# Reshaping a minibinder against a sigma-70 factor

The starting design is an 80-residue minibinder with three helices. Its first helix supplies most of the contacts with the target, an RNA polymerase sigma-70 factor of the ECF subfamily from Micrococcales.

Target sequence: MGGPLPDTLSRKHVSSPPESALTTNTESHRLVPGPLTPEHTEELFAAHAHGVYRYARARLPAAEAEDVVAEVFAIAWRKGELPDTPRAWLLGVARRVMANQLRAQHRRTALVERVRTHPASAGQDDVRLVGELDELRRALDLLRPADREVIALLAAAELSTAEVAQVLGCTTAVAATRVHRARRRLRAAYQQLTEEGA

Starting binder sequence: MSEEEREERREREEDVAVELVRLAMALFLARGGEGGEEFIERLEKFARRRNFSPSFAAELRRWLRRFLRRFRRERRRRRR

Modelled complex:
Amino acid sequence: MGGPLPDTLSRKHVSSPPESALTTNTESHRLVPGPLTPEHTEELFAAHAHGVYRYARARLPAAEAEDVVAEVFAIAWRKGELPDTPRAWLLGVARRVMANQLRAQHRRTALVERVRTHPASAGQDDVRLVGELDELRRALDLLRPADREVIALLAAAELSTAEVAQVLGCTTAVAATRVHRARRRLRAAYQQLTEEGA
Amino acid sequence: MSEEEREERREREEDVAVELVRLAMALFLARGGEGGEEFIERLEKFARRRNFSPSFAAELRRWLRRFLRRFRRERRRRRR
Repeated sequence: MGGPLPDTLSRKHVSSPPESALTTNTESHRLVPGPLTPEHTEELFAAHAHGVYRYARARLPAAEAEDVVAEVFAIAWRKGELPDTPRAWLLGVARRVMANQLRAQHRRTALVERVRTHPASAGQDDVRLVGELDELRRALDLLRPADREVIALLAAAELSTAEVAQVLGCTTAVAATRVHRARRRLRAAYQQLTEEGA
Repeated sequence: MSEEEREERREREEDVAVELVRLAMALFLARGGEGGEEFIERLEKFARRRNFSPSFAAELRRWLRRFLRRFRRERRRRRR
């Protein structure tokens, strides 16, 4: 059920829940509101750790993103109660945990450099793709911080507008406006960059 | 290859995967989903040509297709 990320790395660096998770649990993907059991904590981690990692990793180096994941799930375990919207709640916790780390370590991934520096067997299709990826990266960099945060959140998980509102701490109407605005501004920035490169 | 070297390679692939997913999602949002399936195929082929593991390339494709399908469903609902 994971994304493109290996599960082993996430488990290695995340605080473990207690080992008493041998009880039979339900087969449902839907988490039930109520007190967290070891079973629920494991289900929560399996379902959501990759999304939390992706969200954190958009702004932080790997080691710090892993620390965010560990802290988020430690907070969930200490809370001892599962909210109705666990995905949005966990990402909201991640957002708050990251606020301190973002101020301390503002960095970007050097993907384009890694992709560009592997020149053997590069075809015209590869060159075009790398250029498109670079234009997208630059378009994201042109966004205001608030818009860039919205895009990072949408890329991390499949969220309803209500879930986005919960993560951002705003009304659903405001979240819808922010999502629309961020998408529009991203489109405009991307179109401008591709037209200038033409 | 030592276990530390395998772990470092795996970490590098994870970093690349996160970035590729983020950029692909940005493309879908910027272009309204047009050409999304073609772009995913190009990313998968690119990963295979650059010697990322086959599991990495397959997982990247699966993840991005799930997102693209959901993105298209949400757009249809809003247009109605």

On the binder's first helix, Leu23, Ala26, Leu27 and Ala30 meet a largely hydrophobic target surface that includes Leu133, Leu136, Leu140 and Tyr190. The second helix covers target Leu129 and forms salt bridges with target Asp126 and Glu132, while the third reaches target Arg54 and Glu158. All structures and binding effects here are computed predictions, with nothing measured.

1. What does E7W+R31W do to binding? Binder Glu7 only grazes target Lys12, and binder Arg31 brushes target Arg187 and Tyr190. Predicted binding is severely impaired relative to the starting design, which is kept. The candidate cannot be placed reliably on the target. Bulky rings may be poor substitutes for flexible, charged side chains at the rim, but neither mutation can be blamed alone.

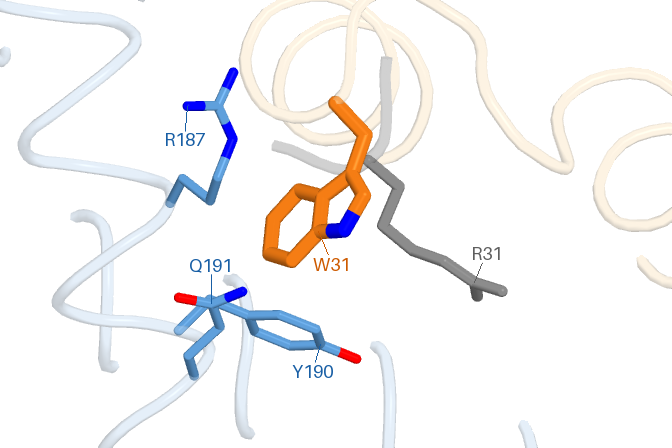
R31W beside target Arg187, Tyr190 and Gln191, with the old side chain in gray, the new one in orange and target residues in blue. In every panel, a dashed line is a polar contact in that particular model; some don't hold up in repeat predictions, and the text doesn't count them.

2. Would M25N, replacing a methionine that rests on target Ala155, make binding worse or better? Far better, by prediction, and this becomes the best design so far. Binder Asn25 keeps that contact and adds hydrogen bonds to the target's Ala155 backbone and Glu158. Nearby, binder Arg22 and Leu29 gain contacts too. A short amide probably suits this spot because it satisfies polar groups that methionine cannot.

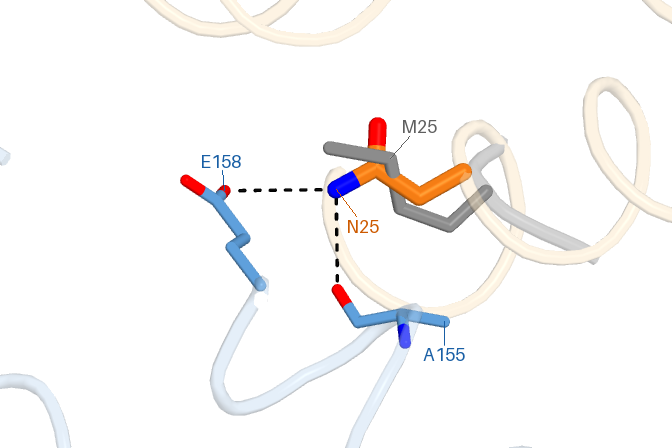
M25N with target Ala155 and Glu158.

3. Is R66M+F71M affinity-enhancing, affinity-reducing or neutral? Binder Arg66 skims the target's N-terminus, and binder Phe71 lies against target Arg183. The pair is predicted to be strongly affinity-reducing and is dropped. Binder Met66 settles against target Ala156, Ala157 and Glu158, but Met71 finds no lasting partner and the binder shifts. Losing the ring against arginine may contribute, though the effects cannot be separated.

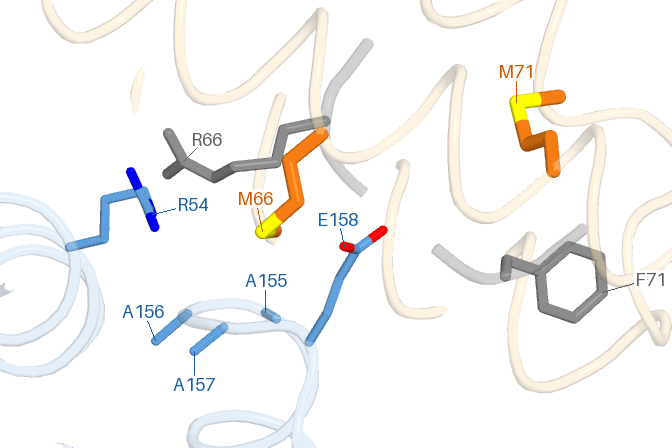
R66M+F71M near target Arg54 and Ala155 through Glu158, with the old binder overlaid on the new pose.

4. How does binding respond to E14Y+F46Y? Binder Glu14 hardly reaches target Leu5, while binder Phe46 sits on target Val115, Asp126, Leu129 and Val130. Modelled binding improves, and both mutations join M25N in the best design so far. Binder Tyr14 lies along the target loop from Val14 to Pro18, meets target Tyr53 and hydrogen-bonds to target His50. Binder Tyr46 keeps the old contacts except target Val115. The broad new patch plausibly helps, although this pair cannot apportion the credit.

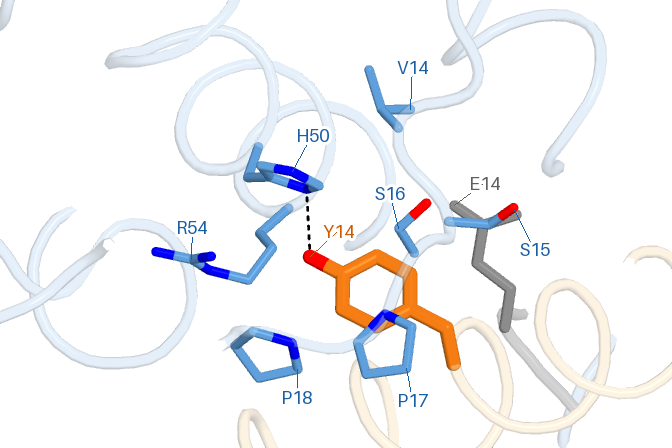
E14Y with the target's Val14 to Pro18 loop, His50 and Arg54.

5. Would binding be worse or better with Y14A, which removes the ring touching that loop, target His50 and target Tyr53? The prediction is far worse, so the tyrosine stays. Binder Ala14 makes no persistent contact, and binder Glu11 lets go of target Ser15. This single change suggests that the tyrosine's packing and hydrogen bond anchor this end of the helix.

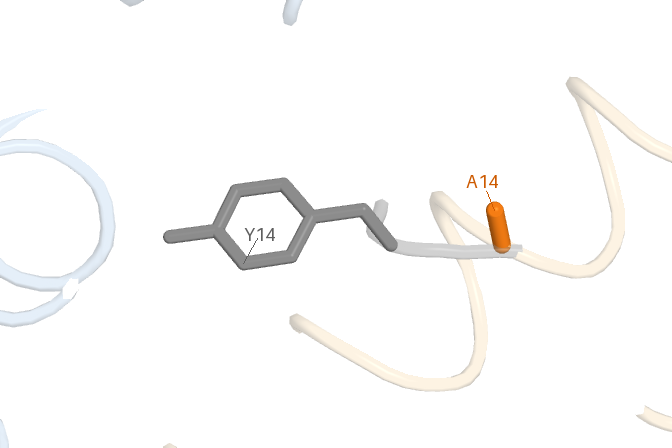
Y14A, with the old binder overlaid on the new pose and no target residue near enough to draw.

6. Does N25L+A30D enhance affinity, reduce it or leave it alone? Binder Asn25 hydrogen-bonds to target Ala155 and Glu158, and binder Ala30 nestles against target Leu186 and Arg187. Computed affinity falls sharply, no dependable binding arrangement emerges, and the candidate is discarded. Leucine cannot make the amide's hydrogen bonds, and aspartate puts charge and bulk into a snug spot. Either could be responsible.

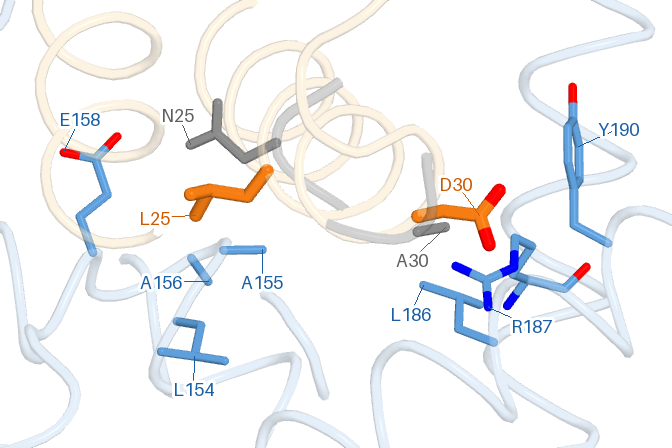
N25L+A30D overlaid on the earlier design's pose, near target Ala155, Glu158, Leu186 and Arg187.

7. What happens to binding with R10D+E11S? Binder Arg10 grazes target Ser15, and binder Glu11 leans on it. Essentially no effect is predicted, and the pair is not adopted. Binder Asp10 now touches target Pro17, while binder Ser11 hydrogen-bonds to the backbone of target Ser15. These contacts may simply be worth about as much as those they replace.

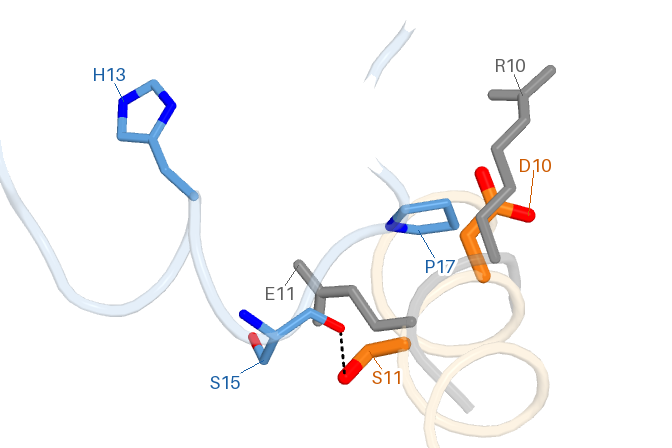
R10D+E11S with target His13, Ser15 and Pro17.

8. Would R9Q, at a binder position with no regular target partner, make binding worse or better? Neither, according to the prediction, so Arg9 remains. The glutamine also stays clear of the target, which probably explains why giving up a positive charge matters so little here.

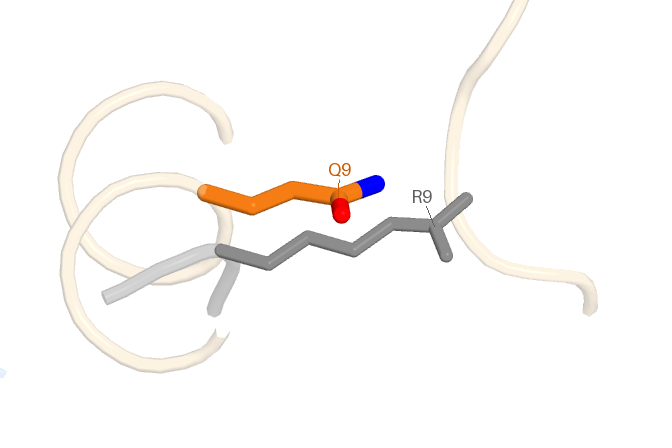
R9Q, with no target residue close enough to show.

9. Should E11R+V18N count as enhancing, reducing or neutral? Binder Glu11 rests on target Ser15, and binder Val18 on target Arg54 and Arg57. It greatly reduces expected affinity and is set aside. Binder Arg11 only brushes target Glu66. Binder Asn18 gains a hydrogen bond to target Arg54, but the binder moves and its Tyr14 loses target Pro17 and Pro18. The new bond apparently cannot offset the disturbed packing, whichever mutation causes it.

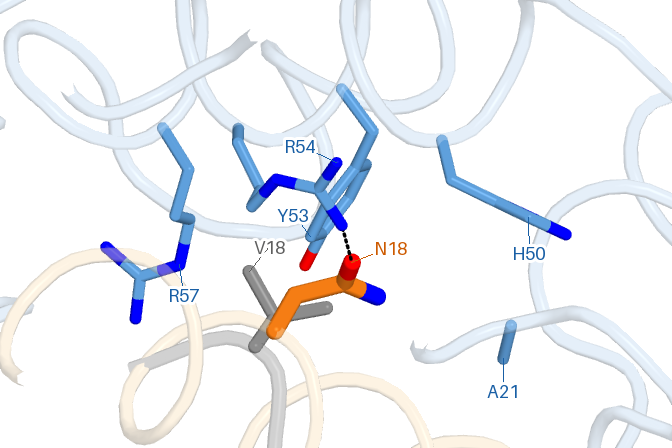
V18N among target His50, Tyr53, Arg54 and Arg57.

10. What does L20A do to binding, given that binder Leu20 has only glancing contact with target Leu111 and Leu133? It badly impairs predicted binding, so leucine stays. Binder Ala20 still grazes target Leu111, but binder Glu19 and Leu23 lose their hold on target Arg137. The leucine's own contacts do not explain so large a loss. It may support its neighbours or the binder's fold.

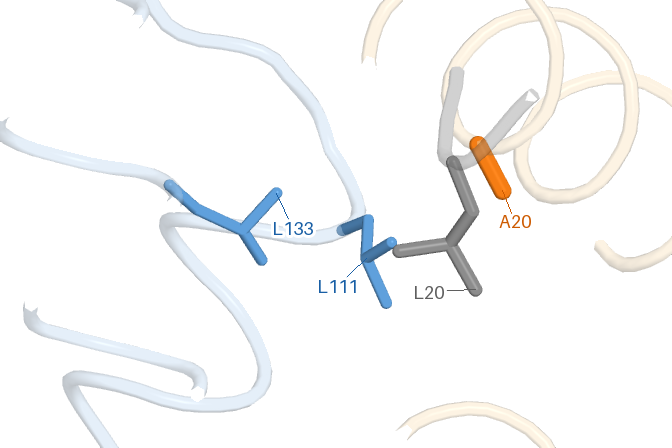
L20A with target Leu111 and Leu133.

11. Would L23F bind worse or better, enlarging a leucine seated on target Leu133, Leu136 and Arg137? Far worse in the model, and it is not kept. Binder Phe23 retains those partners and also reaches target Thr109 and Leu111, yet the salt bridge from binder Glu19 to target Arg137 disappears. The ring is probably too bulky to fit without disturbing its surroundings.

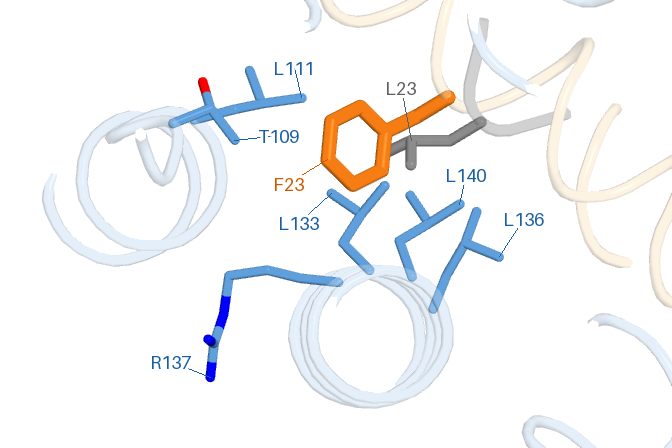
L23F amid target Thr109, Leu111, Leu133, Leu136 and Arg137.

12. Is E59M affinity-enhancing, affinity-reducing or neutral? Binder Glu59 lies just within reach of target Pro17. The mutation is predicted to be roughly neutral and is left behind. Binder Met59 merely skims target Pro18, so neither side chain seems engaged enough for its chemistry to matter.

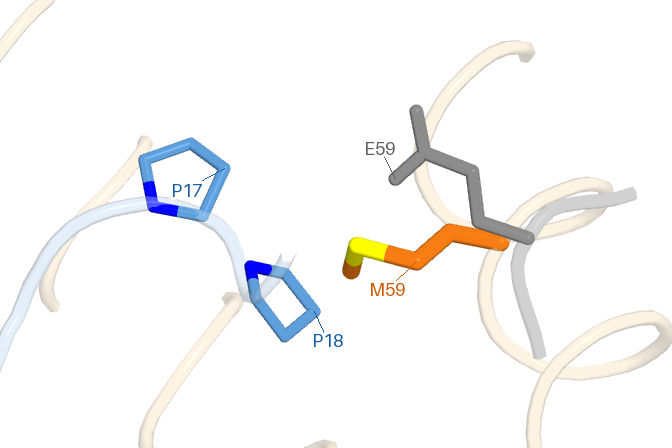
E59M near target Pro17 and Pro18.

13. How does R49I affect binding? Binder Arg49, on the second helix, forms a salt bridge with target Asp126. Computed binding suffers heavily, and arginine is retained. Binder Ile49 has no stable target contact, and binder Glu19 also loses its bridge to target Arg137. Isoleucine likely lacks both the reach and the charge that this position needs.

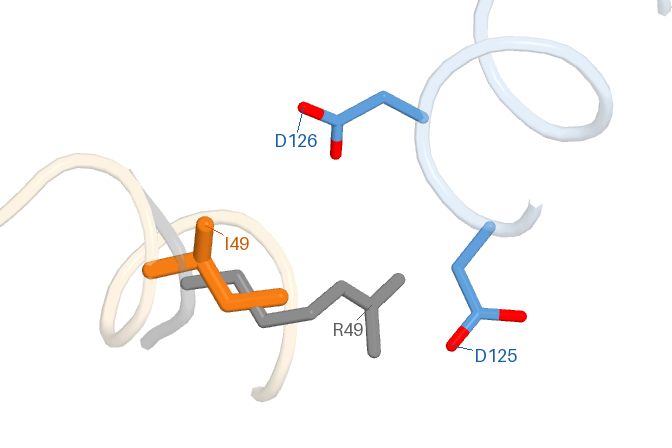
R49I with target Asp125 and Asp126.

14. Would binding get worse or better with R50Q, which changes a binder loop residue resting on target Ala120? It is expected to stay about the same, so the best design so far stands. Binder Gln50 lightly touches target His118 and Asp126. Unlike its neighbour Arg49, binder Arg50 has no salt bridge in this design, which may make its charge dispensable.

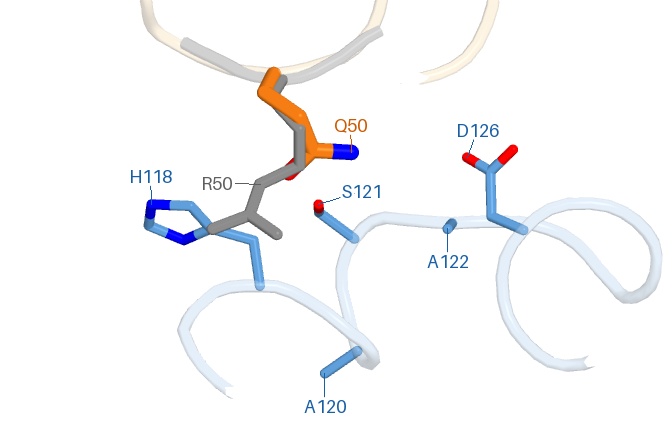
R50Q near target His118, Ala120 and Asp126.

15. Does E19A raise affinity, lower it or do neither? Binder Glu19 lies against target Leu111 and forms a salt bridge with target Arg137. Predicted affinity drops steeply, so glutamate stays. Binder Ala19 still touches the leucine, but the bridge is gone, the binder shifts, and its Tyr14 loses the hydrogen bond to target His50. The charge pair seems to help hold the whole helix in position.

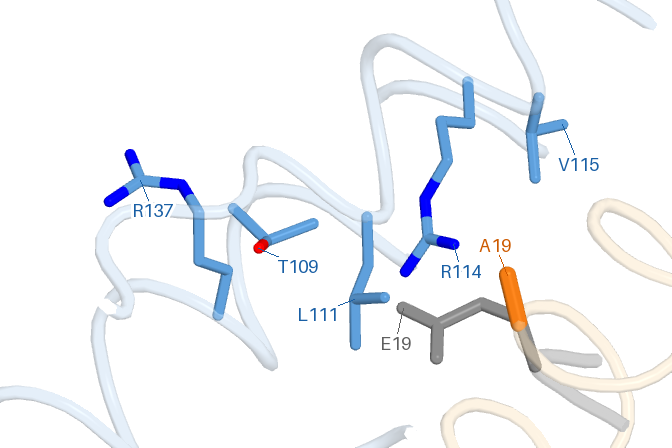
E19A with target Thr109, Leu111, Arg114 and Arg137.

16. What does E19R+W63Y mean for binding? Binder Glu19 pairs with target Arg137, while binder Trp63 lies on target Arg54 and hydrogen-bonds to target Glu158. Modelled binding is greatly impaired, and neither mutation is kept. In a shifted pose, binder Arg19 pairs with target Glu113 but sits near the positive target Arg57. Binder Tyr63 hydrogen-bonds to target Arg54 instead of Glu158. Harm from the charge reversal would fit the E19A result, though the tyrosine may contribute.

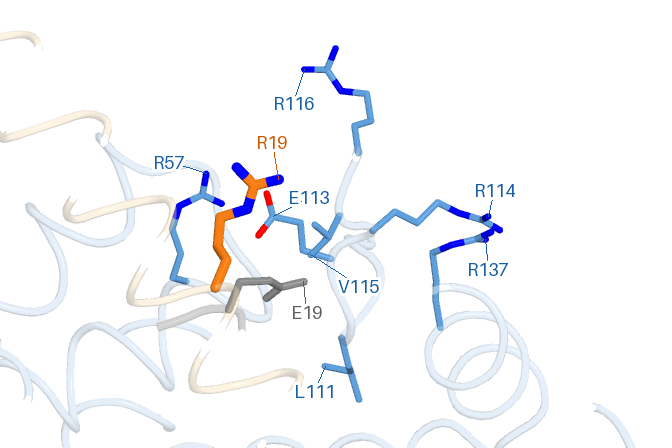
E19R among target Arg57, Leu111, Glu113 and Arg137.

17. Would Y46R make binding worse or better, replacing a ring that covers target Asp126, Leu129 and Val130? Worse, by prediction, so tyrosine remains. Binder Arg46 only grazes target Leu129 and Val130, forms no salt bridge with the aspartate, and the binder changes position. This patch appears to prefer an aromatic face, which both phenylalanine and tyrosine offer.

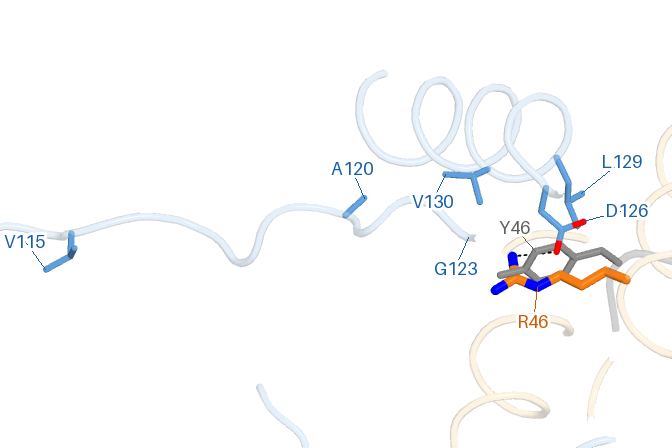
Y46R with target Val115, Asp126, Leu129 and Val130.

The best design overall is candidate 4, carrying E14Y+M25N+F46Y. It is predicted to bind far better than the starting design, and its interface is modelled with confidence.

Final binder sequence: MSEEEREERREREYDVAVELVRLANALFLARGGEGGEEFIERLEKYARRRNFSPSFAAELRRWLRRFLRRFRRERRRRRR

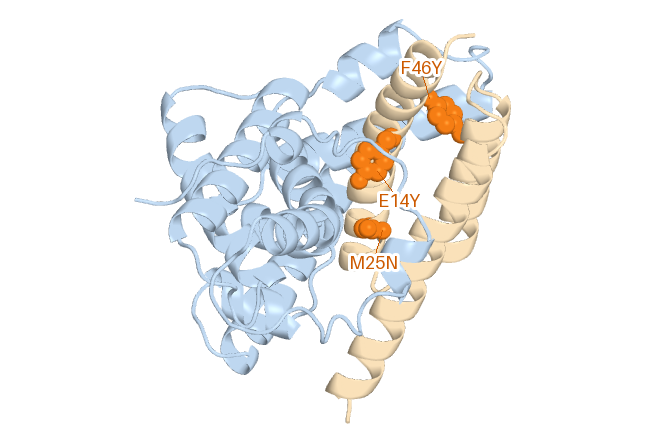
The final complex, with the target in pale blue, the binder in pale orange and side chains that differ from the start as orange spheres.

So what does this target want? On the binder's first helix, the predictions favor tyrosine at position 14 against the target's loop and His50, an acidic residue at 19 facing target Arg137, and a small amide at 25 for target Ala155 and Glu158. They favor leucine at binder positions 20 and 23, where shrinking the former or enlarging the latter is costly. On the second helix, they favor an aromatic ring at 46 over target Leu129 and Val130, and arginine at 49 opposite target Asp126.

Binder Val18, Ala30, Trp63 and Phe71 also look worth preserving, though that evidence comes only from paired mutations. Binder positions 9, 10, 11, 50 and 59 tolerate the substitutions tried without a predicted gain. The predictions argue against placing tryptophans at both 7 and 31, breaking the salt bridges at 19 and 49, or assuming that a side chain with little target contact is safe to trim.